Side-chain changes in a minibinder against a bacterial DUF4143 domain-containing protein

The target was a DUF4143 domain-containing protein from bacteria.

Target sequence: MAALGLGPDDLLADLNTFGLLFETMCVRDLRVYADSLQGNVYHYRDKNGLECDAVVHLRNGSYGLVEIKLGGDRLIEEGAQTLLRLARKIDVTKMKVPSFLMVLTGTSKYAFRREDGVLVVPVGCLKD

Starting binder sequence: SGYESFMLRFISEVEKLIKKKADKSLKKVAKKHGKDSKKYKKLKKEIDNVMKSDLYQVYVKSDGDFEKFFKLFLKMFLKKTKKIRIFEKKALN

All structures and binding effects described here were predicted by computation, not measured in a laboratory.

Round 1 changed the starting binder from F to V at position 6, L to I at 17 and G to S at 64. Scoring suggested far poorer binding, and no reliable complex was obtained. F6, in helix 1, had lain against target F22, M25, C26 and V123, while L17 touched target T17 and G64 sat in a loop without stable contact. Shrinking F6 plausibly uncovered that hydrophobic patch, although the changes were not separated.

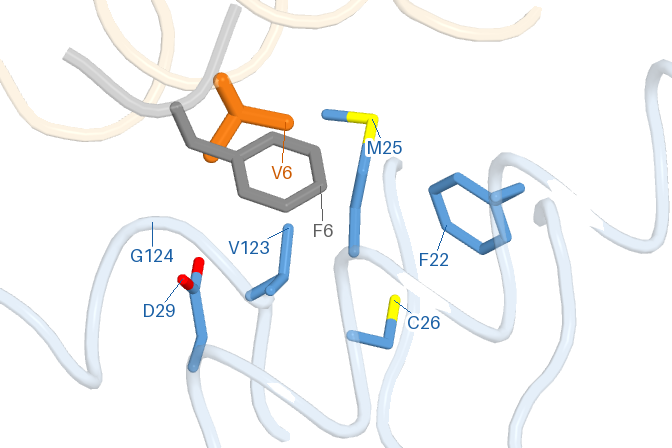
F to V at position 6 near target F22, M25, C26 and V123, with the old side chain gray, the new one orange and target residues blue. Only one of the repeated predictions is pictured each time, with dashes for its possible hydrogen bonds; the discussion ignores those that don't recur across predictions.

In round 2, E to A at position 88 produced predicted binding about equal to that of the incumbent, still the starting design. Neither side chain at this helix 4 position held a contact with the target. Binder R85 gained a hydrogen bond to the backbone of target G5, but the change was not kept.

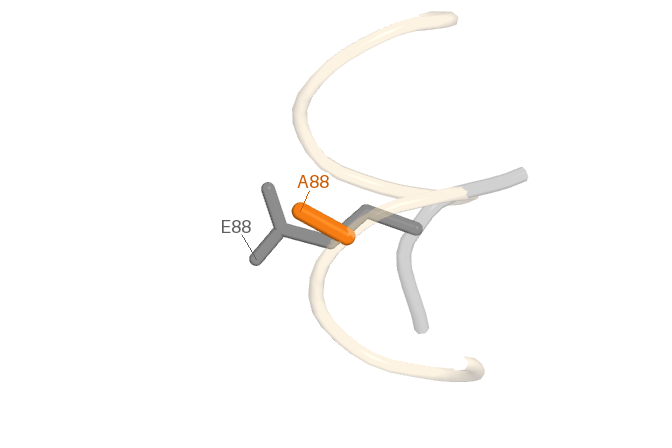
E to A at position 88, with no target residue near enough to draw.

For round 3, T to L at position 81, the predicted shift in binding was negligible. Leucine still rested against target D14 but could not make threonine's hydrogen bond to it, and binder K21 lost its salt bridge to the same residue. Added nonpolar surface may have offset these losses. The incumbent stayed.

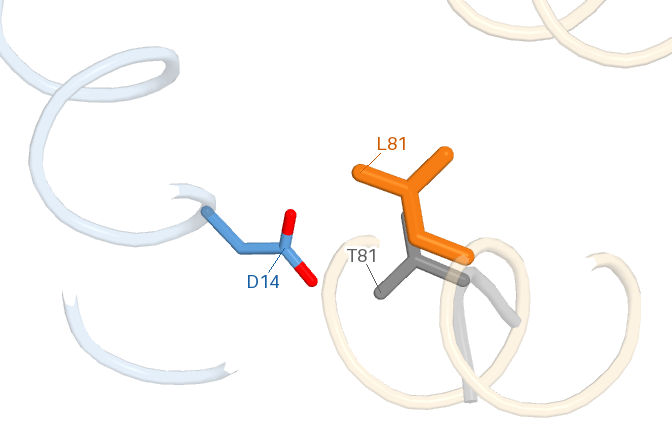
T to L at position 81 beside target D14.

Round 4 combined E to Y at position 13, F to Y at 66 and L to Y at 74. The takeaway was that predicted binding deteriorated. Y13 kept target L21 but lost M25, while Y66 remained on target G106 and T107, and Y74 on target L15 and F18. Binder K21 and T81 lost their salt bridge and packing, respectively, with target D14. The bulkier side chains may have displaced the helices, but none could be singled out.

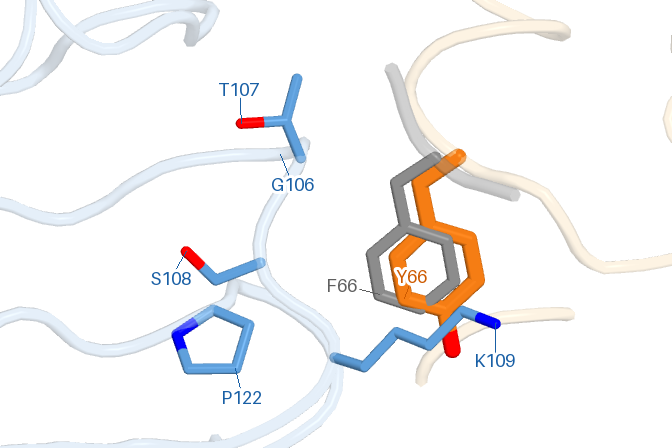
F to Y at position 66 near target G106, T107 and K109.

Round 5 introduced Y to M at position 3, S to D at 5 and L to Q at 74. Scoring suggested better binding, and this design became the incumbent. Y3 had only grazed target G124, whereas the flexible M3 settled against target G106 and V123. D5 made no lasting contact, and Q74 retained leucine's partners, target L15 and F18. Binder E13 gained a salt bridge to target R28, binder F66 traded target T107 for F22 and L70, and binder F70 left target F22. Better packing at position 3 was a plausible, unproven contributor.

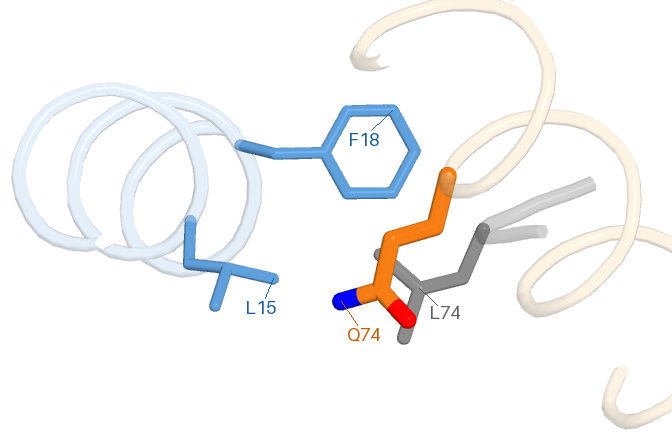
L to Q at position 74 beside target L15 and F18.

In round 6, F to Y at position 77 gave looser predicted binding than the incumbent. Both rings lay against target D14 and F18, so the contacts did not explain the decline. The added hydroxyl may have been costly to bury.

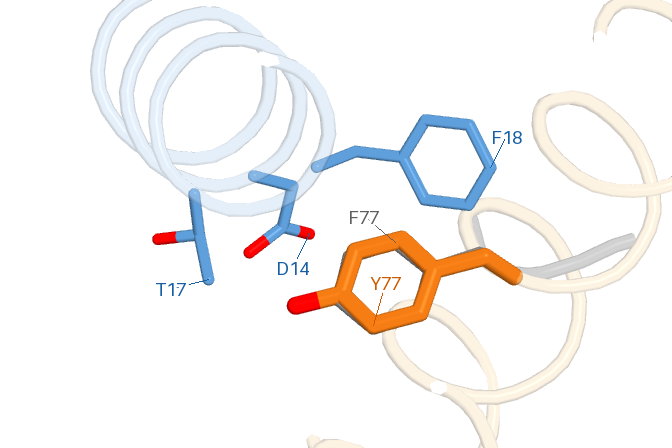
F to Y at position 77 near target D14, T17 and F18.

For round 7, Q to N at position 74, the predicted effect was a large decrease in binding. Asparagine, one methylene shorter, touched target F18 but no longer L15. Binder M3 and F66 also lost target G106 and L70, respectively, although binder E67 gained target T107. Since the amide was retained, the loss of reach was the likelier cause.

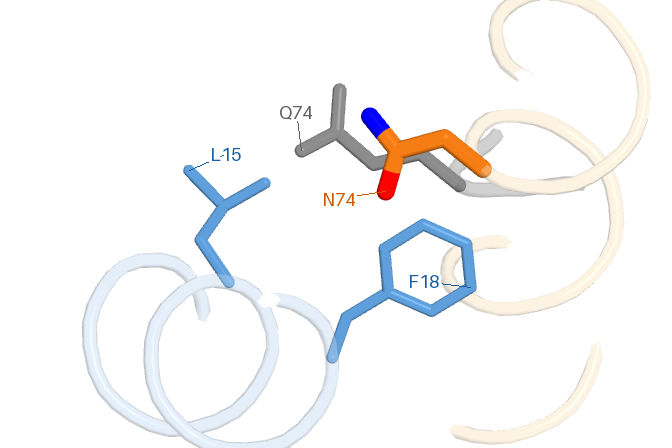
Q to N at position 74 beside target L15 and F18.

Round 8 brought E to W at position 13, Q to F at 74 and F to K at 77. Predicted binding deteriorated sharply, and the binder could not be placed with confidence. The changes removed the carboxylate paired with target R28, added bulk beside target L15 and replaced a ring on target F18 with a charged chain. Any of these could have been responsible.

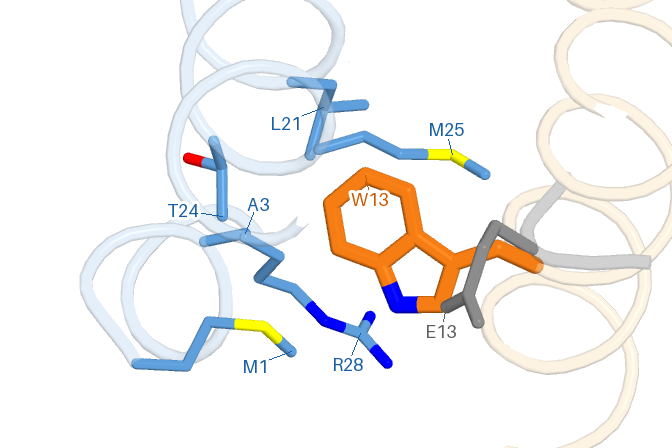
E to W at position 13 near target L21, M25 and R28.

Round 9 changed R to D at position 85, and scoring suggested poorer binding. R85, in helix 4, had formed salt bridges with target D10 and D14. Aspartate instead put a negative charge near D14, probably turning attraction into repulsion. Binder L17 also left target T17, and binder K21 lost its salt bridge to target D14.

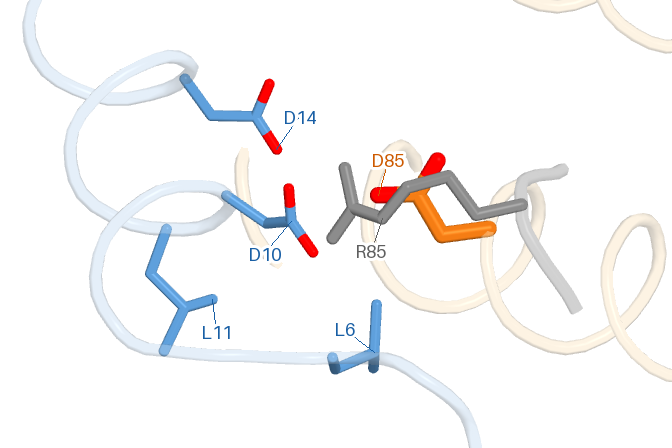
R to D at position 85 near target D10 and D14.

In round 10, L to F at position 78 produced looser modelled binding than the incumbent. The ring met the same target residues, L11, D14 and L15, but the K21 salt bridge and T81 packing from the binder to D14 disappeared. The site may have been too snug for phenylalanine.

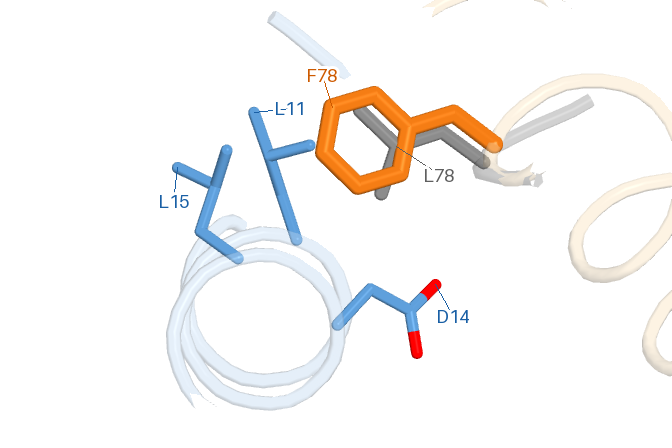
L to F at position 78 among target L11, D14 and L15.

Round 11 combined M to Y at position 3, F to M at 6 and E to R at 67. The computed effect was a large decrease in binding. Y3 hydrogen-bonded to the backbone of target G124 but gave up G106. M6 kept target M25 and V123 and reached D29, yet lost F22 and C26. R67 lay against target T107 and K109, bringing two positive charges together. Both thinner hydrophobic packing and repulsion could have contributed.

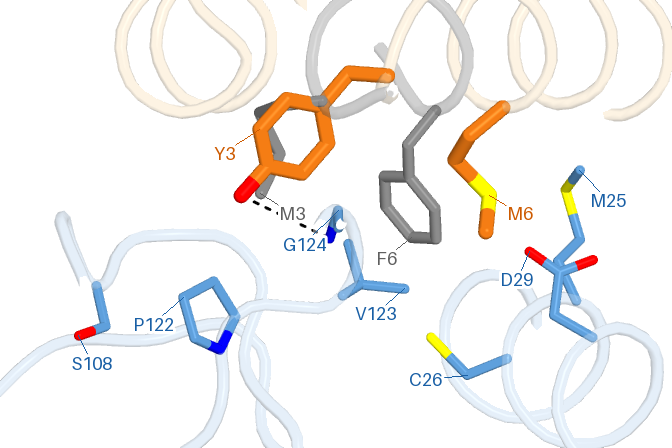
F to M at position 6 and M to Y at position 3 near target M25, C26, V123 and G124.

Round 12 introduced R to H at position 9, E to D at 13 and F to L at 77. The upshot was much weaker predicted binding, with no dependable placement of the binder. R9 and E13 had both leaned on target M25 while pairing with target D29 and R28, respectively. Their shorter replacements may have lacked the reach, and leucine offered target F18 less surface, but the individual costs remained unknown.

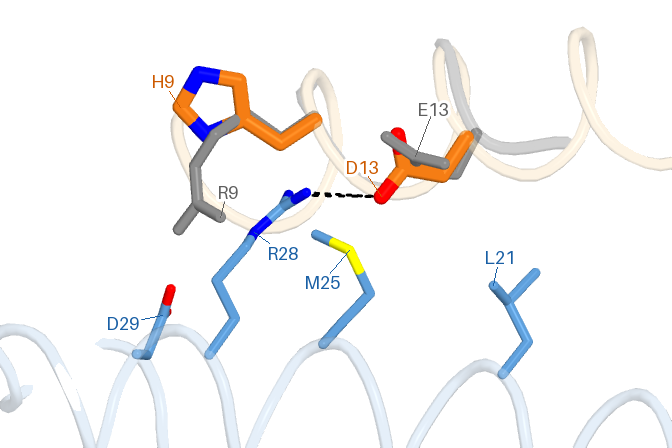
E to D at position 13 and R to H at position 9 near target L21, M25, R28 and D29.

Round 13 changed R to K at position 9 alone. Scoring suggested poorer binding, and the round 5 design remained the incumbent. Lysine lost both the packing against target M25 and the salt bridge to target D29, and lay near the similarly charged target K127. Positive charge alone appeared insufficient without arginine's length and broad guanidinium group.

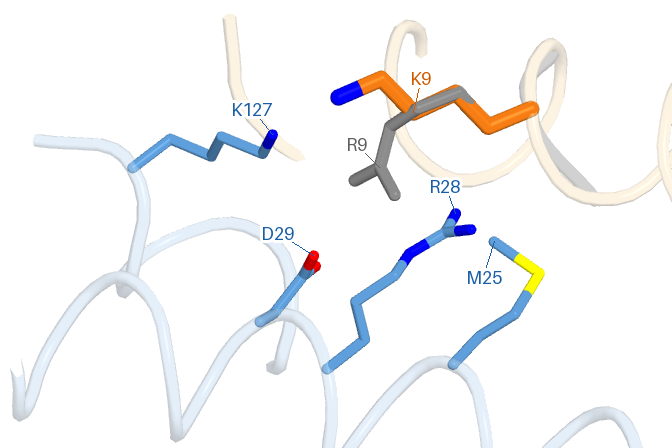
R to K at position 9 near target M25, D29 and K127.

In round 14, T to L at position 81, now on the round 5 background, produced tighter predicted binding and was carried forward. As before, leucine rested on target D14, at the cost of threonine's hydrogen bond and the binder K21 salt bridge. This time binder M3 gained target P122, V14 gained target L21 and E67 gained target T107, while binder F66 left target F22 and L70. The contrast with round 3 suggested that the benefit depended on how the rest of the binder was seated.

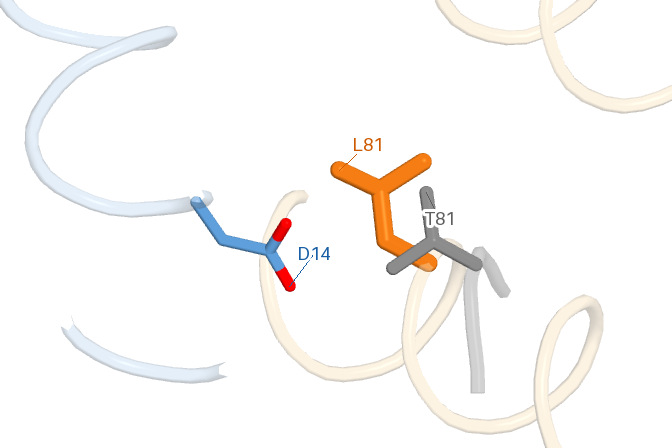
T to L at position 81 next to target D14.

For round 15, L to I at position 81, the prediction was a large decrease in binding. Isoleucine scarcely reached target D14, and binder K82 lost target L4. Branching close to the backbone may have shortened its reach, and unlike threonine, which branches similarly, it had no hydroxyl to compensate. L81 was retained.

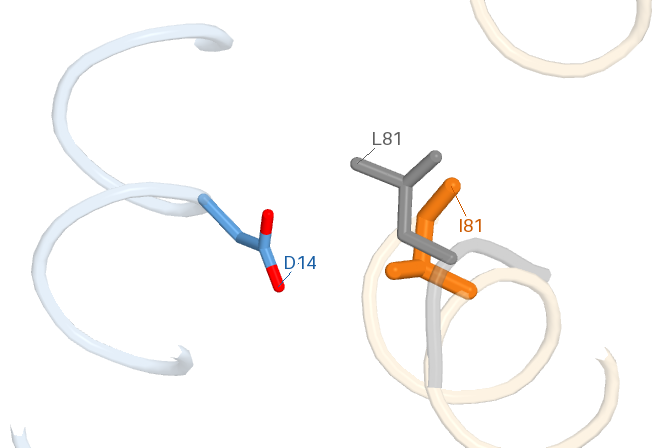
L to I at position 81 beside target D14.

Round 16 changed F to S at position 66. The takeaway was that predicted binding improved, and this design became the incumbent. The ring had rested on target T107 and K109, whereas serine hydrogen-bonded to the backbone of target G106. Binder I86 gained target L6, while binder K82 lost target L4. A small hydrogen-bond donor apparently suited this target loop better than an aromatic ring.

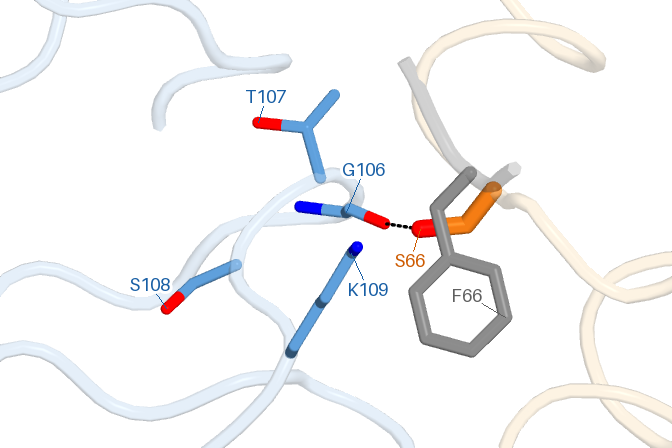
F to S at position 66 near target G106, T107 and K109.

The round 16 design was the best overall, with a confidently modelled interface and far better predicted binding than the start. It carried M3, D5, Q74, L81 and S66 from rounds 5, 14 and 16.

Final binder sequence: SGMEDFMLRFISEVEKLIKKKADKSLKKVAKKHGKDSKKYKKLKKEIDNVMKSDLYQVYVKSDGDSEKFFKLFQKMFLKKLKKIRIFEKKALN

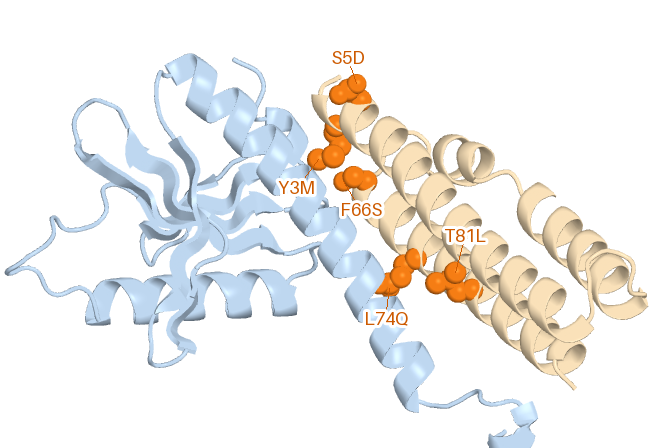
The final complex, with the target pale blue, the binder pale orange and side chains that differ from the start as orange spheres.

The predictions favored a hydrophobic face, built from binder helices 1 and 4, over target F18, L21, F22 and M25. Phenylalanines at binder positions 6, 10, 70, 73 and 77 carried it, although only 6 and 77 were varied, and only 77 alone. Leucine was preferred at 78 and, in the later background, at 81. Position 74 favored a side chain long enough to reach target L15, while M3, introduced with other changes, covered target P122 to G124. At the edges, the models favored arginine at 9 for target D29, arginine at 85 for target D10 and D14, and serine at 66 for the backbone of target G106. They argued against like charges near target D14 or K127, a hydroxyl on the ring at 77, extra bulk at 78, asparagine at 74 and isoleucine at 81.